# Side-chain recognition between a minibinder and a DUF4351 protein

The starting design was a helical minibinder of 92 residues that rested its first and fourth helices against the target, a DUF4351 domain-containing protein from Cyanophyceae. All structures and effects described here were predicted by a model, and none was tested in the laboratory.

Target, possibly a single domain of the protein: MREDIMKESVIYQDIKSQGKAEGKAEGKQEGEANLIKILLNSRFGQIEPDLTEIINQLSVEQLESLGTLLLNFESESDLRDWLTQQD

Starting binder: SPGARRRHRRRIQRRAVADFRILLPILAGYDPELARRLRAIAERIAANPENPAGDVRELTRMLKDARREAEGINGKLVGLFSRMIILARAMN

Predicted starting complex, target first:
């Protein structure tokens, strides 16, 4: 296995540079929100910008709930329903 | 119905494995050895979905140890491991 290949990964460089600066709950929240968006895009394709903005502002607890519920979602509509039902 | 619940649980398990697989290259950018070891366990779960508990326990333990080492140092990596732990639990 080669460290050179690791360092050229765009995703790896993003995690390394951004996470190192924070190292706190804020870094965890940002990391989880980014991962959720990656998984949502993989499942449903590009999601609407208004939804991505909401996801970026969720608490870590809400992101962890969403990440579990994501496994049950069948469409972006399910995501929108859940996000808008957060009174 | 018991049959519908079992099919639903299998679907969730398969989705959790798929999502875990998506995250492994991200981890490999940081720690390719750990990613390789975790991938091997996840693939055993995928190959024998009826008896995942021992492998899920091992996967979860490895992820929790890695998260502990990243705490206070790399918050995005803590988030990655936290997500992977949730996915590992969903494989059970």
């Amino acid at each position: 296995m080669r460290e050179d290949i690791m360092k050229e990964s765009v995703i790896y460089q993003d995690i390394k540079s951004q996470g190192k600066a924070e190292g706190k709950a804020e870094g965890k929240q940002e990391g989880e929100a980014n991962l959720i968006k990656i998984l949502l895009n993989s499942r449903f394709g590009q999601i609407e910008p208004d939804l991505t903005e909401i996801i970026n502002q969720l608490s870590v607890e809400q992101l962890e709930s969403l990440g579990t519920l994501l496994l049950n979602f069948e469409s972006e509509s399910d995501l929108r329903d859940w996000l808008t039902q957060q009174d | 119905s018991p049959g519908a619940r079992r099919r639903h649980r299998r679907r969730i398990q398969r989705r959790a494995v798929a999502d875990f697989r998506i995250l492994l290259p991200i981890l490999a950018g940081y720690d390719p050895e750990l990613a390789r070891r975790l991938r091997a366990i996840a693939e055993r779960i995928a190959a024998n979905p009826e008896n995942p508990a021992g492998d899920v326990r091992e996967l979860t333990r490895m992820l929790k140890d890695a998260r502990r080492e990243a705490e206070g140092i790399n918050g995005k990596l803590v988030g990655l491991f936290s997500r992977m732990i949730i996915l590992a639990r969903a494989m059970n």

On the binder's first helix, Ile12, Arg15 and Ala16 gathered around target Leu71, while Asp19, Ile22 and Leu23 lay against target Leu39. On its fourth helix, Leu80, Ile86 and Leu87 met target Leu35, Thr68 and Leu71, respectively, and Lys76 and Arg83 formed salt bridges with target Glu30 and Glu32. Each variant was compared with the parent sequence, the best design up to that point. Replacements always refer to the binder.

## Ile12Thr/Ile26Asp

This pair was predicted to diminish binding greatly. Ile12 had packed against target Leu71 and Asn72, which threonine only grazed. Ile26 had brushed target Leu35 and Ile38, and aspartate kept just a faint contact with Leu35. The binder shifted, and its Ala16 left Leu71. Polar groups probably suited these nonpolar surroundings poorly, although the two effects could not be separated.

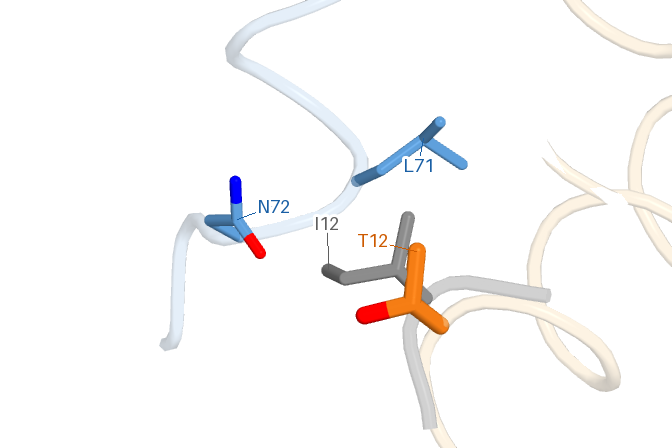
Ile12Thr beside target Leu71 and Asn72, with the old side chain gray, the new one orange and target residues blue. Here and below, any dashes link polar atoms that lie close in one sampled model; the description keeps to bonds found in a majority of the models.

## Leu23Thr/Leu87Phe

By the model, this variant was far less likely to bind. Position 23 moved from target Leu39 to Leu35, while Phe87 kept the contact with target Leu71 and also reached Leu39. Binder Ala16 and Leu80 lost their packing. Either replacement, or both, may have upset the fit among these leucines.

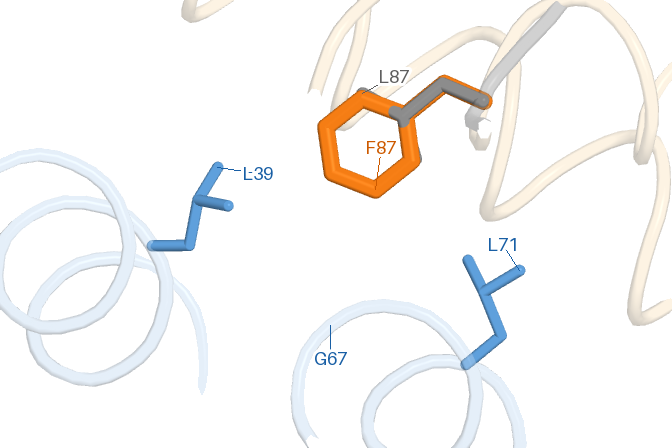
Leu87Phe with target Leu39, Gly67 and Leu71, the old binder superposed on the new pose.

## Glu58Arg

Glu58Arg was predicted to boost binding and entered the parent sequence. Neither side chain at this third-helix position made a lasting contact with the target, so the interface did not explain the gain.

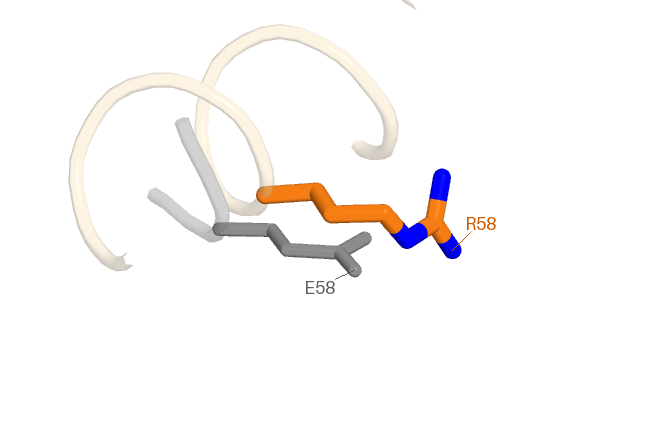
Glu58Arg, with no target residue near enough to draw.

## Asp19Ala

Asp19Ala was predicted to be very harmful, and the model could no longer place the binder reliably. In the parent, Asp19 lay against target Leu39 and formed a salt bridge with target Arg43. Alanine cannot make that bridge, which may also have offset the repulsion between Arg43 and binder Arg15.

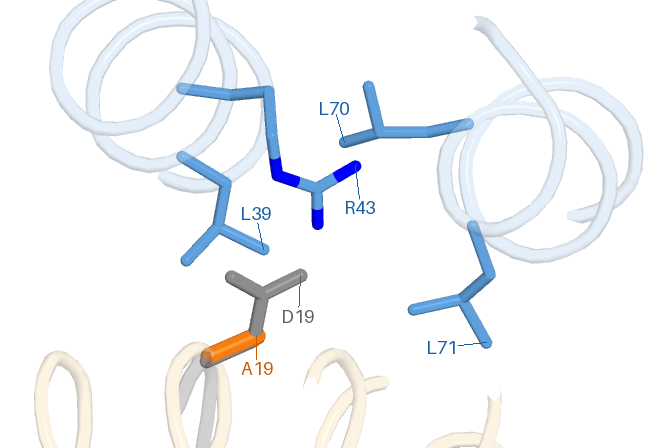
Asp19Ala superposed on the earlier pose, with target Leu39, Arg43, Leu70 and Leu71.

## Arg15Glu

The Arg15Glu variant was predicted to bind much more weakly. Despite sitting near the like charge of target Arg43, Arg15 had packed on it and on Leu71, donated a hydrogen bond to the Leu71 backbone and paired with target Glu74. Glutamate formed a salt bridge with Arg43 but gave up Leu71 and Glu74. Arginine's reach and hydrogen bonding apparently outweighed the nearby repulsion.

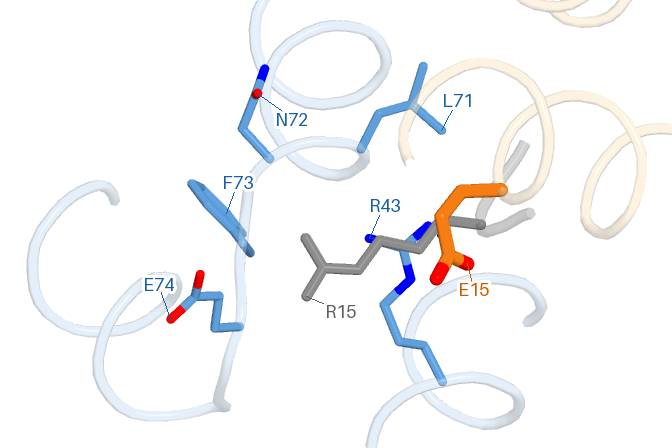
Arg15Glu among target Arg43, Leu71, Asn72, Phe73 and Glu74.

## Lys76His/Gly79Ile

Together these replacements were predicted to leave binding about the same, and they were not kept. Histidine lost the salt bridge that Lys76 made with target Glu22 in this parent. Isoleucine packed on target Lys28, Gly31 and Glu32, a surface Gly79 had hardly reached, but binder Val78 left Lys28. Gains and losses may have cancelled.

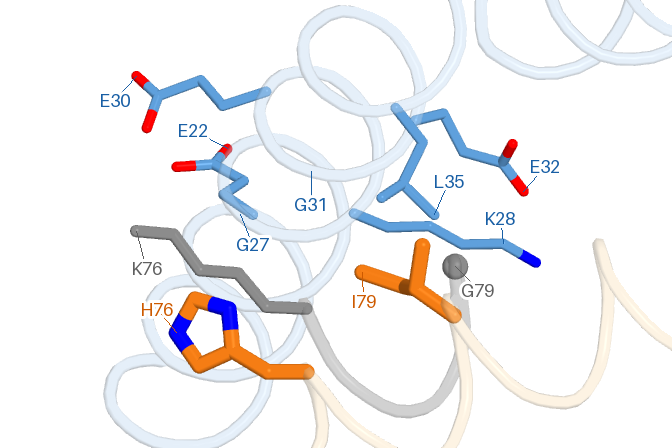
Lys76His/Gly79Ile with target Glu22, Lys28, Glu30, Gly31, Glu32 and their neighbours.

## Ile12Ala

Ile12Ala made the binder less likely to bind, by the model. Alanine scarcely reached target Leu71 and Asn72, and binder Leu87 also lost Leu71. A new hydrogen bond from binder Arg15 to the target Phe73 backbone did not compensate. As threonine had also made poor contact, position 12 appeared to need isoleucine's nonpolar bulk.

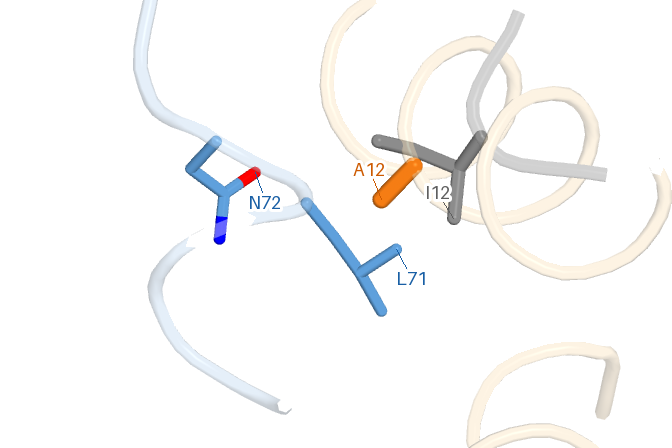
Ile12Ala beside target Leu71 and Asn72.

## Thr60Val/Gly79Ala

This combination was predicted to be helpful, and both replacements were carried forward. Position 60, in the third helix, had no stable target contact before or after. Ala79 turned glycine's glancing approach into packing on target Lys28, Gly31 and Glu32. Alanine also favors helices more than glycine does, but this variant could not show which replacement mattered.

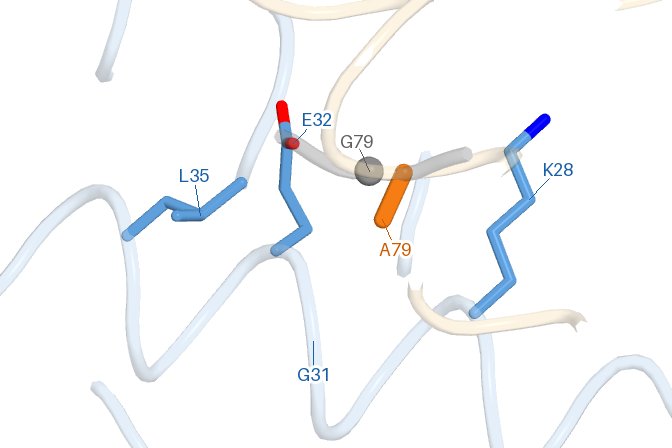
Gly79Ala facing target Lys28, Gly31, Glu32 and Leu35.

## Arg83Ile

The Arg83Ile variant was predicted to bind more tightly and became the parent sequence. Arg83 had formed a salt bridge with target Glu32, packed on Leu39 and Gly67, and hydrogen-bonded to the backbone of Leu63 and Gly67. Isoleucine instead settled against target Glu32, Leu35 and Ile36, and binder Ile86 gained packing on target Thr68. This largely nonpolar site plausibly preferred a hydrocarbon to a charge that is costly to strip of water.

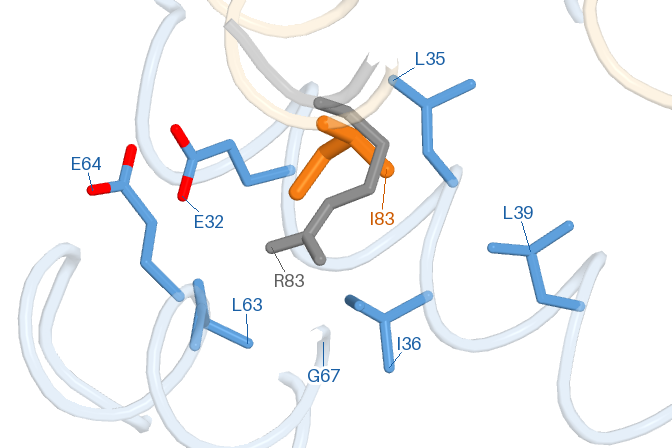
Arg83Ile among target Glu32, Leu35, Ile36, Leu39, Leu63, Glu64 and Gly67.

## Pro25Glu

Pro25Glu was predicted to be harmless but no improvement, so proline stayed. Glutamate dropped proline's faint contact with target Met6, and binder Ile83 lost target Ile36. The Met6 contact seemed to count for little.

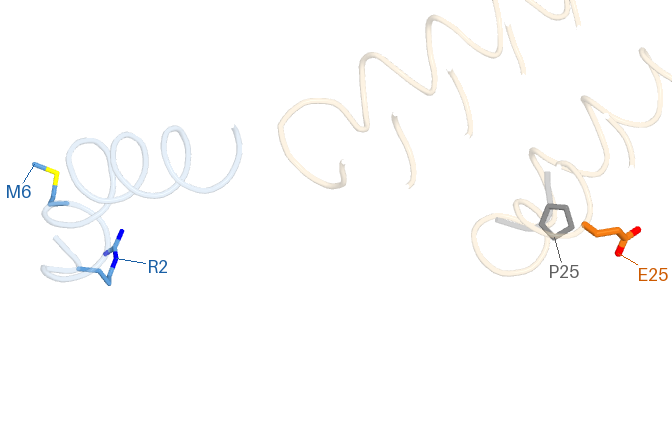
Pro25Glu near target Arg2 and Met6.

## Ile73Tyr

Predicted binding changed little with Ile73Tyr, which was not retained. In the loop before the fourth helix, Ile73 had skimmed target Gly19, Gly23 and Lys24. Tyrosine packed on target Lys20 instead, to no evident advantage.

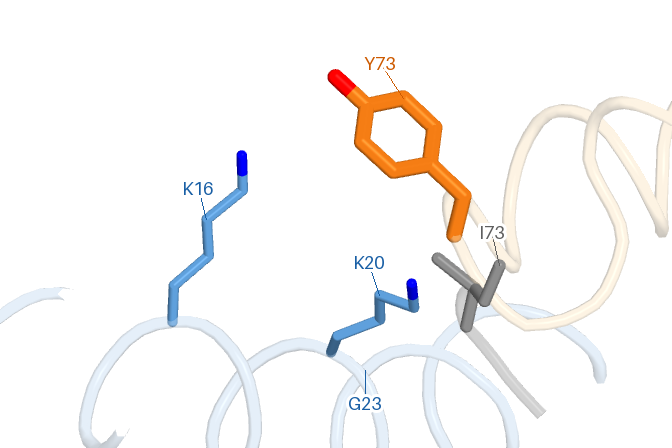
Ile73Tyr with target Lys16, Lys20 and Gly23.

## Ile73Met

Ile73Met was predicted to be neutral, leaving the parent unchanged. The flexible methionine held no persistent target contact, which suggested that isoleucine's light contacts were dispensable.

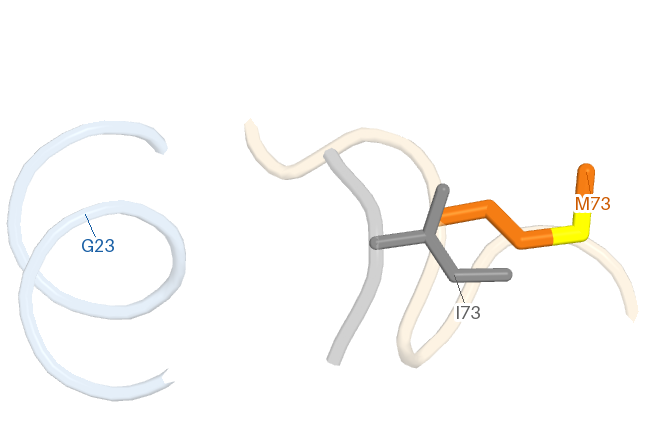
Ile73Met near target Gly23.

## Arg21Asn

By the model, the Arg21Asn variant was about as likely to bind as its parent, and it was set aside. Although on the first helix, neither residue engaged the target consistently, so this charge was apparently not needed.

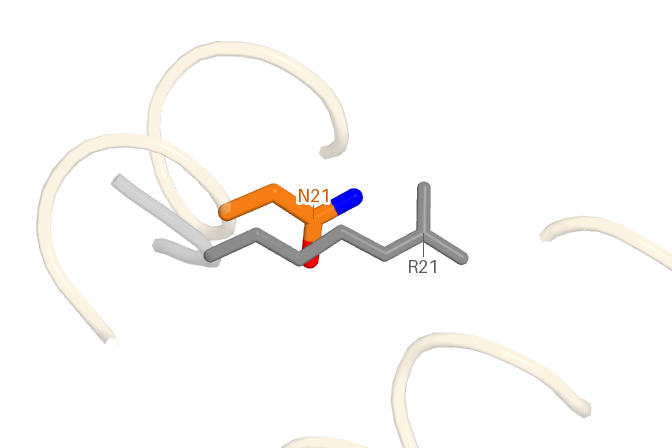
Arg21Asn, with no target residue close enough to show.

## Pro25Tyr

Pro25Tyr was predicted to diminish binding severely, and no dependable binding arrangement emerged. Proline had only brushed target Met6, and glutamate had been tolerated, so losing proline was an unlikely cause. The bulky ring may have crowded the target's N-terminal region, though no contacts were available to confirm this.

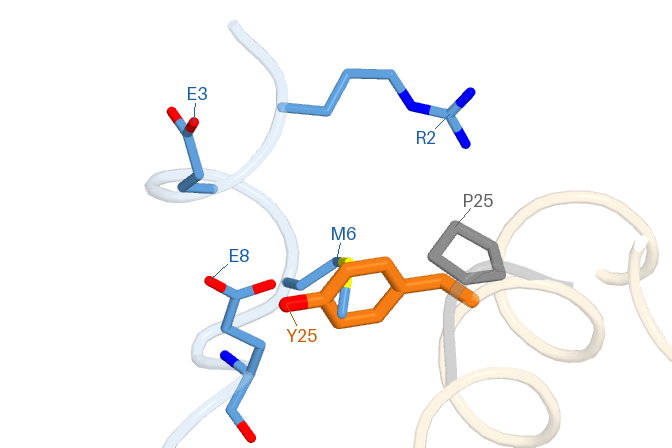
Pro25Tyr superposed on the earlier pose, with target Arg2, Glu3, Met6 and Glu8.

## Pro25Asn

Pro25Asn had little predicted effect on binding and was not adopted. Asparagine lost the light touch on target Met6. Elsewhere, binder Arg11 paired with target Glu74, while binder Ile83 left target Leu35 and Ile36. The position thus seemed to accept polar residues less bulky than tyrosine.

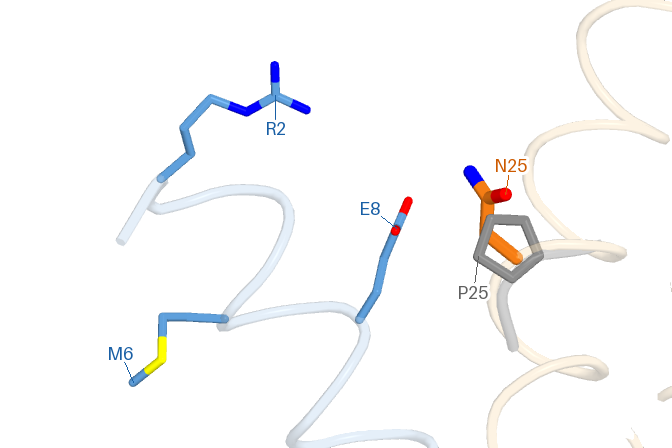
Pro25Asn near target Arg2, Met6 and Glu8.

## Ala79Trp

The model predicted Ala79Trp to be strongly harmful. Tryptophan kept alanine's contacts with target Lys28, Gly31 and Glu32 and added Gly27, but binder Val78 came away from Lys28. The indole was probably too large for a place where the helices approached closely, even though isoleucine had been accommodated in an earlier paired variant.

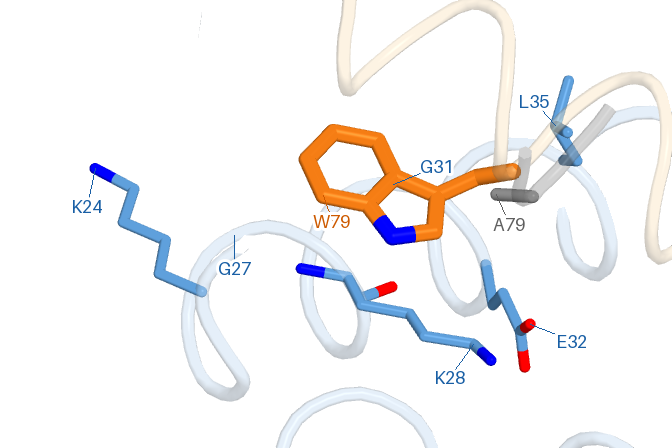
Ala79Trp against target Lys24, Gly27, Lys28, Gly31, Glu32 and Leu35.

## Gly29Val

Gly29Val was predicted neither to boost nor to diminish binding, and glycine remained. The Gly29 backbone had hydrogen-bonded to target Tyr12, whereas valine made no stable contact. That bond appeared to be expendable.

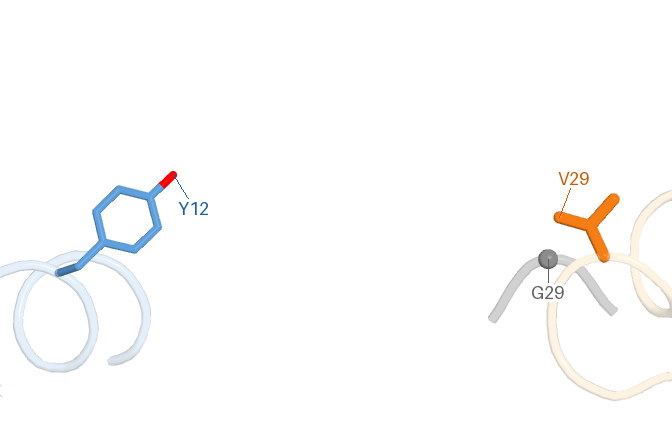
Gly29Val beside target Tyr12.

## Ala79Gly

Ala79Gly was predicted to be harmless, though no better, so alanine was retained. Packing on target Lys28, Gly31 and Glu32 faded to light contact with Lys28, Glu32 and Leu35, while binder Gly75 gained a backbone hydrogen bond to Lys28. The methyl group was therefore not essential in this parent, a reason not to credit it alone for the earlier gain with Thr60Val.

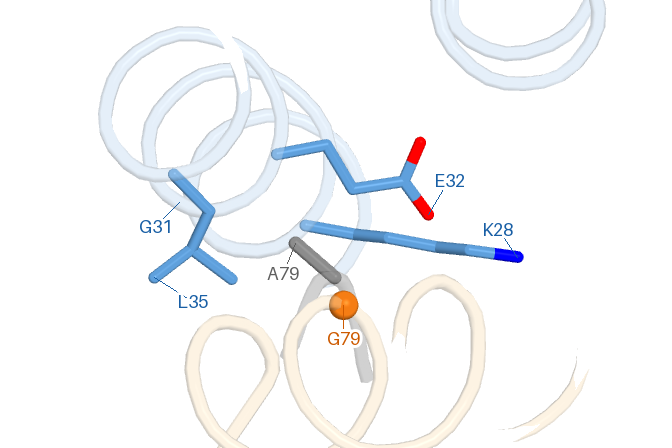
Ala79Gly facing target Lys28, Gly31, Glu32 and Leu35.

## The resulting design

The best design carried Glu58Arg/Thr60Val/Gly79Ala/Arg83Ile. It was predicted to bind far more tightly than the starting design, and its interface was modelled with confidence.

Final binder: SPGARRRHRRRIQRRAVADFRILLPILAGYDPELARRLRAIAERIAANPENPAGDVRRLVRMLKDARREAEGINGKLVALFSIMIILARAMN

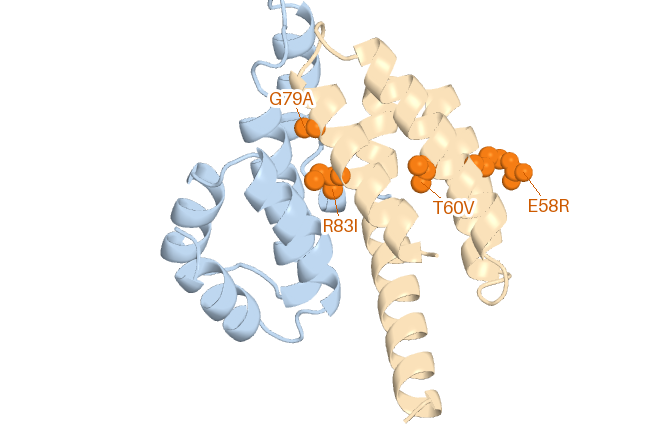
The final complex, with the target pale blue, the binder pale orange and the side chains that differ from the start as orange spheres.

## What the predictions favored

The predictions favored nonpolar cover for target Leu35, Ile36, Leu39 and Leu71. On the binder, that meant isoleucine at 12 and at 83, where it surpassed arginine. Ile22, Leu23, Leu80 and Leu87 completed the surface, although none was tested singly. Beside it, the model preferred Arg15, reaching the target Leu71 backbone and Glu74, and an acidic Asp19 near target Arg43. Position 79 suited a small residue such as alanine or glycine. Arg58 and Val60 accompanied gains without steady target contacts, while positions 21, 29 and 73 tolerated the replacements tried.

The changes to avoid, by the model, were shrinking Ile12, reversing the charge at 15, removing the acid at 19 and placing a large aromatic ring at 25 or 79. The pairs Ile12Thr/Ile26Asp and Leu23Thr/Leu87Phe, each of which put polar groups into the nonpolar face, were also strongly disfavored.